# Editing a helical minibinder against proline dehydrogenase

A phenylalanine on a loop between helices stood out at this site on proline dehydrogenase from the Terrabacteria group, with side chains from two helices of the 76-residue starting minibinder gathered around it. All structures and binding outcomes described here were computed by a predictive model rather than measured.

Target sequence: MLGEVLLAASRNKRARRAVSRFPLTRRVVDRFVAGEQTIDAVTATRRLADLGLMSTIDHLGEEVRDTGAAVETTKAYVRLLEALRPLGFGDRAEVSVKLSAVGQALDDGMALDHAQRICEAARENGSTVTLDMEDHTTVDSTLAILRALRTDFPDTGVAIQSYLFRSEADCRDLRDSRVRLVKGAYDEPASVAYQRGSEVDRAYVRCLKVLMSGTGYPMIATHDDRLITIAETLADGRPGYEFQMLYGIRTDKQLALARSGANVRVYVPYGDDWYGYFMRRLAERPANVTFFLRSLGGK

Starting binder: MSEEEEEKKEFEEIARELEEDIETAPEDIKKLYRKILKELRKIASNKGMKREERRRLYGIIRLIINFIRYLLDWGM

The predicted pose of the binder on its target:
């Protein structure tokens, strides 16, 4: 199907070369990705810190199809955290981890073991790990792994996606902990998720009310000014919460919020497989990619 | 429809979609989109370029535009 074709394209060296040689590709990649190497993520983190912004850093690695790939992801995160340690950022420079990148599709126990090693390295910095949520089929597994991690790492955070019907209840269960609230970007069936933007927005507000009423640390991940304003109103003087925004998007707003005294954390992707990440994201919305793939098969 | 007419329609679709994206994007993203649109127009007007090469470049531009849209929809 189209998803399988796009995944094949993510592995295609000819396609990677064609996209990489296009003059605007580097400009786009440099805008939204800190770079390919550990030092690029560290450099971006230092620049953000100088501007009063915190970071959560996501490693873009190869598709994890075997245990070796999961080990390499874990090593990359540990290497990053070790490089950050002497800089003294503490929890102002944390990491975001997708459990699929550490072997969740292969074995939940493997994913837990790798996530524990990343959490150990983060703790040595005085920092945290936040687990990203992926598609709806992984939510129960991710929350189970989260509970196991929190035995030794109680400040481990998790993303919750407001477009899923279940998420308000999950927010109630998690309201005394660290939760990143996002809308959601996966192509989810109507049986489990709201399909219209207005419904997703209203669900976001309902989840946000739950989180703000708890004793935890809400992390409001959005670029939407309306939701940011609502969050500030709902916070009503509560002592701890933060906004999160993507690296390279609405940089002026990031700075304005920080200057006003808000806590702002920037989600910073880095790694050498930005092309694979890019193509895998587009596999969820394949209509516009079919044309490119045909052009590569050119006569 | 001839291959030339098909190619022209493809350019017009990409340009229209990009201009719509520009209207609603944050100002710093509008600047990026305008650069992409300028590059698209250069490719379209290059009569020395083979049709297959031009269409390949249109495909790459579509991928870049869709990646930016994905990010703007808050696809973390």
């Amino acid at each position: 199907m189209l998803g399988e074709v796009l995944l094949a394209a993510s592995r295609n060296k000819r396609a990677r070369r064609a996209v990489s040689r296009f003059p605007l590709t580097r400009r786009v990649v440099d805008r939204f990705v800190a770079g390919e190497q550990t030092i690029d993520a560290v450099t971006a983190t230092r620049r953000l810190a100088d501007l009063g912004l915190m970071s959560t850093i996501d490693h873009l690695g190869e598709e994890v199809r075997d245990t070796g790939a999961a080990v390499e992801t874990t090593k990359a995160y540990v290497r990053l955290l070790e490089a950050l340690r002497p800089l003294g950022f503490g929890d102002r420079a944390e990491v975001s981890v997708k459990l699929s990148a550490v072997g969740q599709a292969l074995d939940d126990g493997m994913a837990l073991d790798h996530a524990q090693r990343i959490c150990e390295a983060a703790r040595e910095n005085g920092s945290t790990v936040t687990l990203d949520m992926e598609d709806h089929t992984t939510v129960d597994s991710t929350l189970a792994i989260l509970r196991a991690l929190r035995t030794d790492f109680p400040d481990t955070g998790v993303a919750i996606q407001s477009y899923l019907f279940r998420s308000e209840a999950d927010c109630r269960d998690l309201r005394d902990s660290r939760v990143r609230l996002v809308k959601g970007a996966y192509d989810e069936p109507a049986s489990v998720a709201y399909q219209r933007g207005s419904e997703v927005d209203r669900a976001y507000v309902r989840c946000l009310k739950v989180l703000m009423s708890g004793t935890g640390y809400p992390m409001i991940a959005t670029h939407d000014d309306r939701l940011i304003t609502i969050a500030e109103t709902l916070a009503d003087g509560r002592p701890g919460y933060e906004f999160q925004m993507l690296y390279g998007i609405r940089t002026d707003k990031q700075l304005a919020l920080a200057r006003s005294g808000a806590n702002v954390r920037v989600y910073v992707p880095y790694g050498d497989d930005w092309y694979g990440y890019f193509m895998r994201r587009l596999a969820e919305r394949p209509a516009n990619v079919t044309f490119f793939l045909r052009s590569l098969g050119g006569k | 429809m001839s291959e030339e007419e098909e190619e022209k329609k493809e350019f017009e679709e990409i340009a229209r979609e990009l201009e719509e994206d520009i209207e609603t994007a944050p100002e710093d993203i509008k600047k990026l989109y305008r650069k992409i649109l300028k590059e698209l127009r250069k490719i379209a007007s290059n009569k020395g370029m083979k049709r297959e090469e031009r269409r390949r470049l249109y495909g790459i531009i579509r991928l870049i535009i869709n990646f930016i849209r994905y990010l703007l929809d808050w696809g973390m």

That residue was the target's Phe22. From there, binder helix 3 ran past target Phe292 and Phe278, ending in a tail that reached the target's strands. Each variant was built on and compared with the incumbent, the best design up to that point.

## Arg56Leu, Ile64Leu and Tyr70Glu

With these helix 3 edits, the modelled complex seemed more tightly bound. Binder Ile64 had touched target Phe22; leucine kept that contact and added Leu24, Thr25, Val28 and Phe278. Binder position 56 moved from target Ser295 to the nonpolar Phe292 and Leu296. Binder Glu70 traded tyrosine's contacts with target Ala185 and Arg281 for a salt bridge to Arg285 and a hydrogen bond to Asn288, though it lay near the like-charged Glu284.

Broader hydrophobic packing probably helped, but no edit was isolated. All three were carried forward.

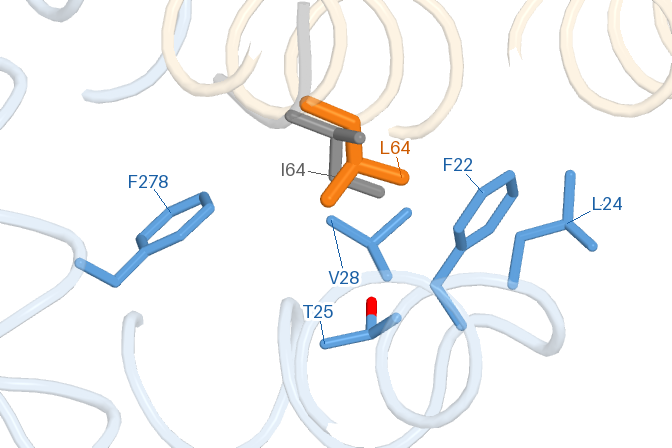
Ile64Leu beside target Phe22, Leu24, Val28 and Phe278, with the old side chain gray, the new one orange and target residues blue. Only one of the repeated predictions is pictured each time, with dashes for its possible hydrogen bonds; the discussion ignores those that don't recur across predictions.

## Leu32Val, Leu71Asp and Trp74Leu

Against the incumbent, this variant was predicted to be far worse. Binder Leu32 had rested on target Val28 and Phe32, and binder Leu71 on target Phe32, Leu246, Ile249 and Arg281. The binder's Trp74 only grazed target Lys183 in the incumbent.

The variant could not be placed reliably, so its contacts were unknown. Burying aspartate's charge among mostly nonpolar neighbours was one plausible cost. The edits were dropped.

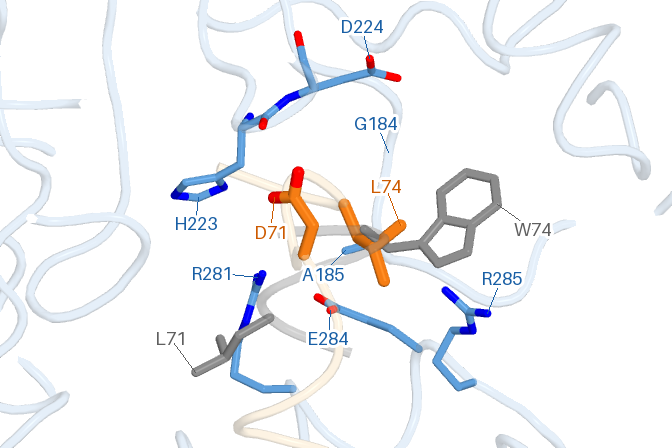
Trp74Leu and Leu71Asp with target Gly184, Ala185, His223 and Arg281.

## Ile29Gln, Arg62Asn and Glu70Asp

When these edits were applied, binding was expected to weaken. Binder position 29 exchanged packing on target Phe32 for a hydrogen bond to the Gly248 backbone. Binder Asn62 stayed against target Phe291 and added a hydrogen bond to Asn288. The binder's shorter Asp70 paired with target Arg281 instead of Arg285 and Asn288.

Polar groups must shed water to bond, so the new links may not have repaid the lost nonpolar contact. The incumbent stayed.

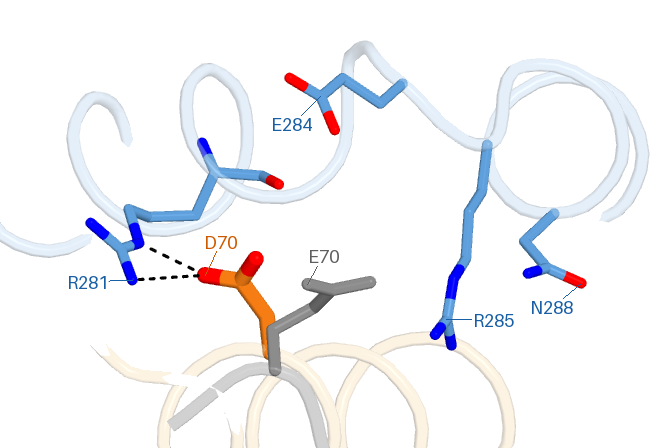
Glu70Asp among target Arg281, Glu284, Arg285 and Asn288.

## Ile36Met, Gly59Ala and Leu64Ala

Relative to the incumbent, predicted affinity was sharply lowered. Alanine at binder position 64 only brushed target Val28 and Phe278, losing leucine's reach to Phe22, Leu24 and Thr25. Binder Met36 met target Leu24 as isoleucine had, while binder Ala59 made no lasting contact where glycine had made little.

The vacated space at position 64 seemed the likeliest cause, although the edits were not separated. None was kept.

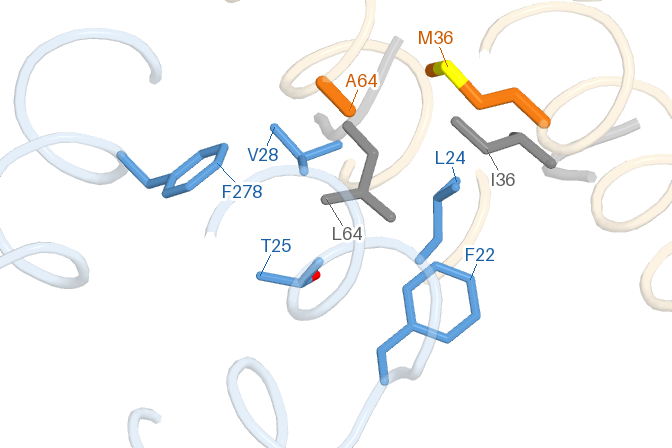
Leu64Ala and Ile36Met with target Phe22, Leu24, Thr25, Val28 and Phe278.

## Lys35Glu, Leu63Ala and Glu70Tyr

This variant was predicted to bind more loosely than the incumbent. Binder Glu35 turned a like-charge approach to target Arg27 into a salt bridge. However, binder Ala63 lost leucine's packing on target Phe278, Leu282, Val289 and Phe292, and binder Tyr70 gave up glutamate's polar links, merely skimming target Tyr277.

Those losses presumably outweighed the better charge match, and the variant was set aside.

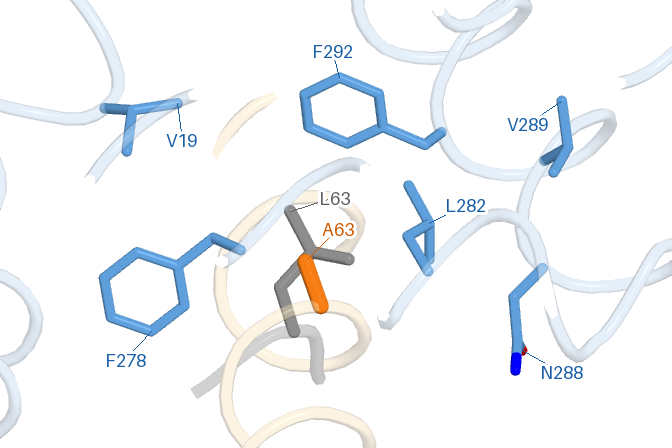
Leu63Ala facing target Phe278, Leu282, Val289 and Phe292.

## Ile60Arg, Leu71Met and Met76Val

The computed outcome for engagement of the target was a large loss. Binder Arg60 brought charge to a nonpolar patch, keeping target Ala18 and Phe22 but losing Val19 and Phe292. Binder Met71 retained only target Phe32. In the binder's tail, Val76 lost methionine's contacts with target Arg180, Leu246 and Tyr267.

Packing thinned at all three positions, so any could have contributed. The incumbent was retained.

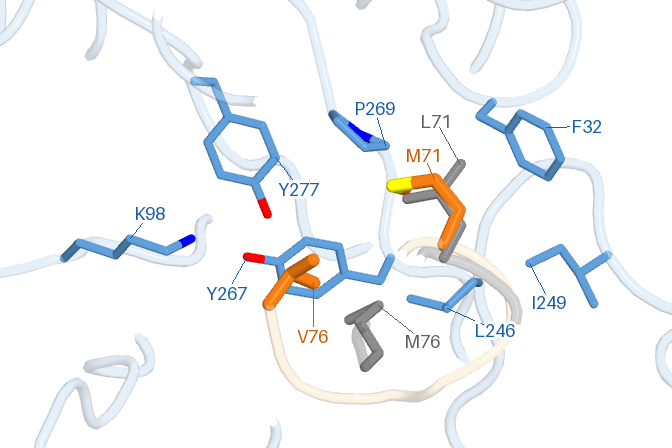
Met76Val and Leu71Met near target Phe32, Leu246, Ile249 and Tyr267, with the old binder laid onto the new pose.

## Arg62Lys, Asn66Ser and Gly75Arg

With these edits, the predicted complex appeared more tightly bound. Binder Gly75 had scarcely reached target Arg281; arginine lay against Gly184 and Ala185, made a backbone hydrogen bond with Ala185 and formed a salt bridge with Glu284. Binder Lys62 added target Asn288 to its Phe291 contact, and binder Ser66 kept a hydrogen bond to target Asn288 while touching Arg285.

A better anchored tail may have offset binder Glu70's loss of its salt bridge and hydrogen bond. This variant became the incumbent.

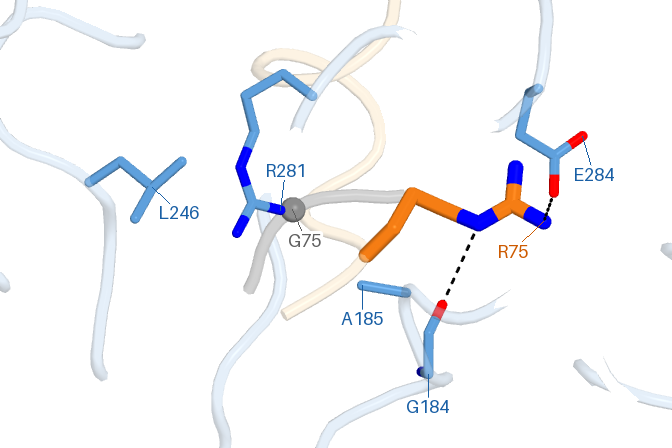
Gly75Arg with target Gly184, Ala185, Arg281 and Glu284.

## Ile43Val and Leu63Met

Compared with the new incumbent, this pair was computed to be far worse. Binder Val43, one carbon smaller than isoleucine, no longer held target Phe22. Binder Met63 kept target Phe278 and Leu282 and reached Val19, but left Asn288, Val289 and Phe292.

Less cover for target Phe22, perhaps together with the shifted methionine packing, could explain the loss. Neither edit was adopted.

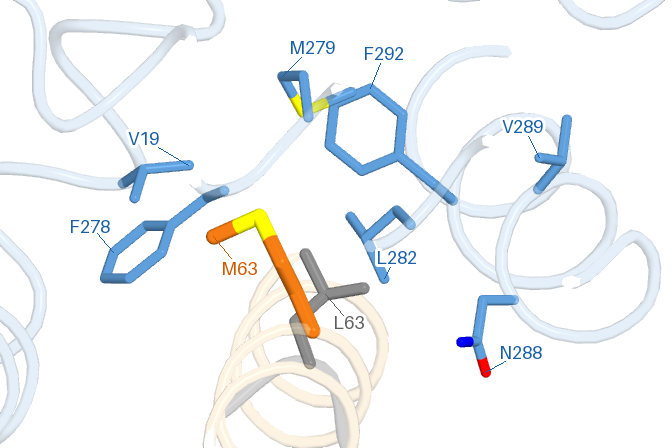
Leu63Met among target Val19, Phe278, Leu282 and Phe292.

## Ile60Val, Lys62Arg and Leu71Thr

Once these edits were applied, binding was expected to weaken greatly. Binder Thr71 kept target Phe32 and Ile249 but lost Leu246, Arg281 and a backbone hydrogen bond to His223. Binder Val60 lost target Ala18, while binder Arg62 still engaged target Asn288 and Phe291. Farther away, binder Asp28 lost hydrogen bonds to the target backbone.

Shrinking two packing side chains may have loosened the fit. The edits were discarded.

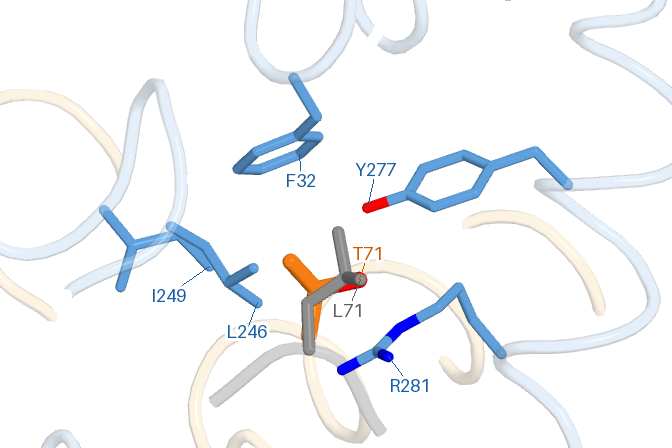
Leu71Thr beside target Phe32, Leu246, Ile249 and Arg281.

## Gly59Met, Ile60Val and Arg75Gly

Modelled affinity fell far below the incumbent's. Binder Met59 gained packing on target Phe292 and Ser295, but binder Leu56 lost both, and binder Val60 lost the former. Binder Gly75 gave up arginine's packing and salt bridge, making only a backbone hydrogen bond with target Lys183.

Methionine seemed to displace its neighbours' contacts while the tail lost support. The incumbent stood.

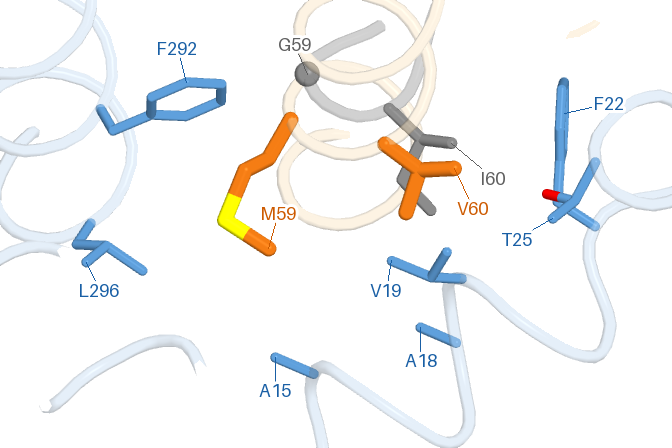
Ile60Val and Gly59Met with target Ala18, Val19, Phe22 and Phe292.

## Glu10Arg and Leu63Asp

The prediction was a much looser binder than the incumbent. Binder Asp63 made only glancing contact with target Phe278, abandoning the patch leucine had filled. In binder helix 1, Arg10 lost glutamate's already marginal contact with target Phe291.

The mismatch between a carboxylate and a hydrophobic surface was the more convincing explanation. Both edits were left behind.

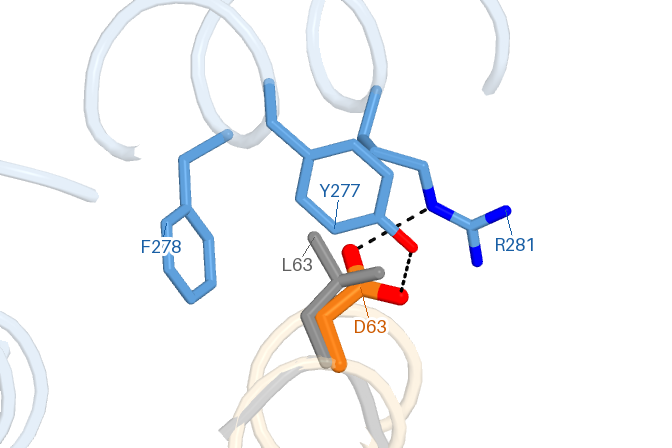
Leu63Asp near target Tyr277, Phe278 and Arg281, with the old binder laid onto the new pose.

## Leu63Val, Phe67Ile and Leu71Tyr

For predicted engagement of the target, the outcome was a heavy loss. Binder Tyr71 gained hydrogen bonds to the backbones of target Phe32 and Tyr247. Yet binder Val63 lost target Asn288, Val289 and Phe292, and binder Ile67 lost target Val28 and Arg281.

The two smaller, beta-branched residues probably filled the interface less well, and such residues also tend to suit helices less. The incumbent was unchanged.

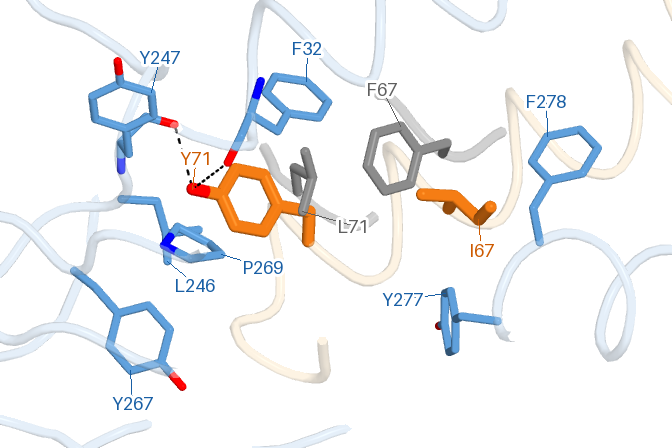
Leu71Tyr and Phe67Ile with target Phe32, Tyr247, Tyr277 and Phe278.

## Ile36Ser, Ile43Leu and Ile68Glu

With these edits, the computed complex seemed far more loosely bound. Binder Ile36 had covered target Leu24, binder Ile43 target Phe22, and binder Ile68 target Val28 and Phe32.

No dependable arrangement emerged for the variant, so new contacts could not explain the result. Serine and glutamate were plausibly too polar for this surface. Nothing was carried forward.

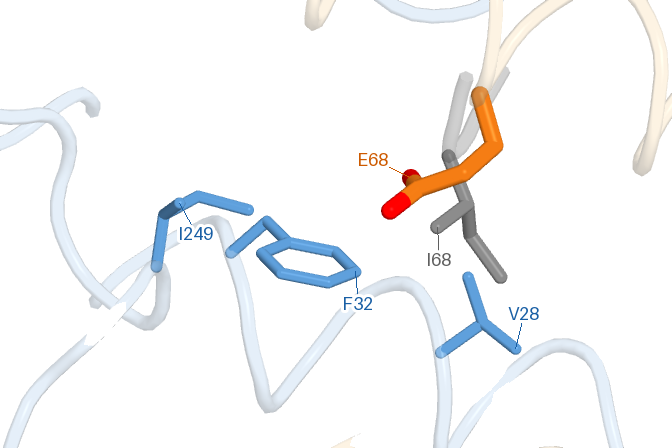
Ile68Glu beside target Val28, Phe32 and Ile249, with the variant laid onto the earlier design's pose.

## Lys35Ile and Met76Gly

Set against the incumbent, this variant was predicted to be better. Binder Ile35 preserved packing on target Arg27 without lysine's like charge. Binder Gly76 gave up methionine's packing on target Tyr267 and Arg281, while neighbouring binder Arg75 shifted its backbone bonding from target Ala185 to Lys183 and Gly184.

Relieved repulsion, a freer tail or both may have helped. The pair entered the incumbent.

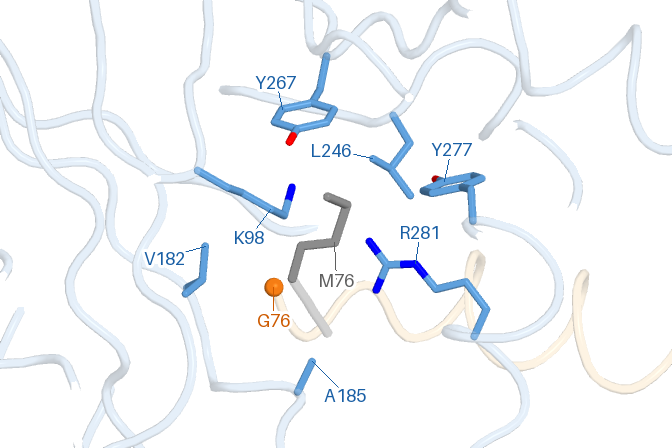
Met76Gly with target Val182, Ala185, Tyr267 and Arg281.

## Leu63Met, Arg69Gln and Leu72Met

When these edits were applied, binding was expected to persist about unchanged. Binder Met63 this time kept all of leucine's partners and added target Met279. Binder Gln69 replaced a like-charge approach to target Arg285 with a hydrogen bond, whereas binder Met72 lost packing on target Ile249.

Gains and losses may have cancelled, and the incumbent remained. Methionine's fit here cast more suspicion on Ile43Val in the earlier pair, without isolating it.

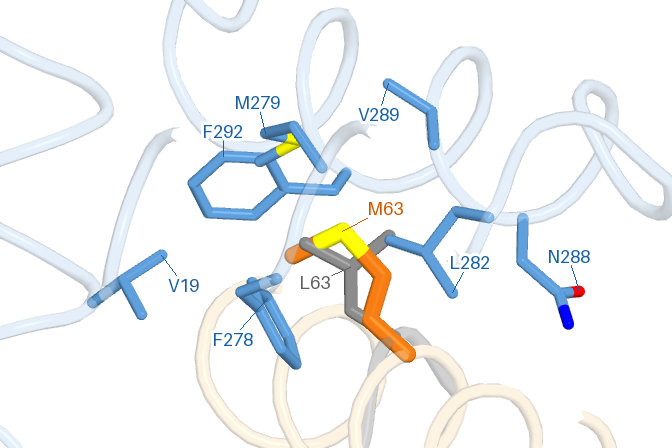
Leu63Met with target Phe278, Met279, Leu282 and Phe292.

## The resulting design and the target's preferences

The best design carried Lys35Ile, Arg56Leu, Arg62Lys, Ile64Leu, Asn66Ser, Tyr70Glu, Gly75Arg and Met76Gly. It was predicted to bind far better than the start, with a confidently modelled interface.

Final binder: MSEEEEEKKEFEEIARELEEDIETAPEDIKKLYRIILKELRKIASNKGMKREERRLLYGIIKLLISFIRELLDWRG

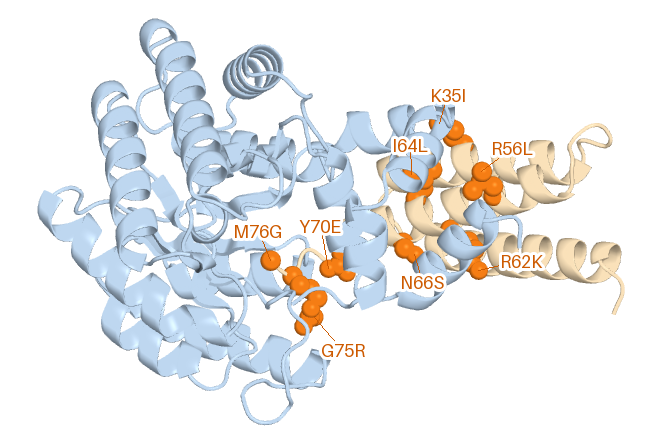
The whole final complex, with the target pale blue, the binder pale orange and side chains differing from the start as orange spheres.

The predictions favored a continuous hydrophobic face on binder helix 3. Its Leu56, Ile60, Leu63 and Leu64 covered the region around target Phe22, Phe278 and Phe292, while its Phe67, Ile68 and Leu71 surrounded target Phe32. Binder Ile29, Leu32, Ile36 and Ile43 extended that face from helix 2.

At the edges, the favored binder had an uncharged residue at position 35, a small hydrogen-bonding residue at 66 and arginine at 75 against the target's Lys183 to Ala185 loop. Binder Trp74 lay on the target's strands in the final model, though its placement varied along the way.

Because edits always came in groups, these preferences remained inferences. The predictions argued against shortening or charging the hydrophobic side chains, especially at binder positions 60, 63 and 71, and against trading their packing for an extra hydrogen bond or salt bridge.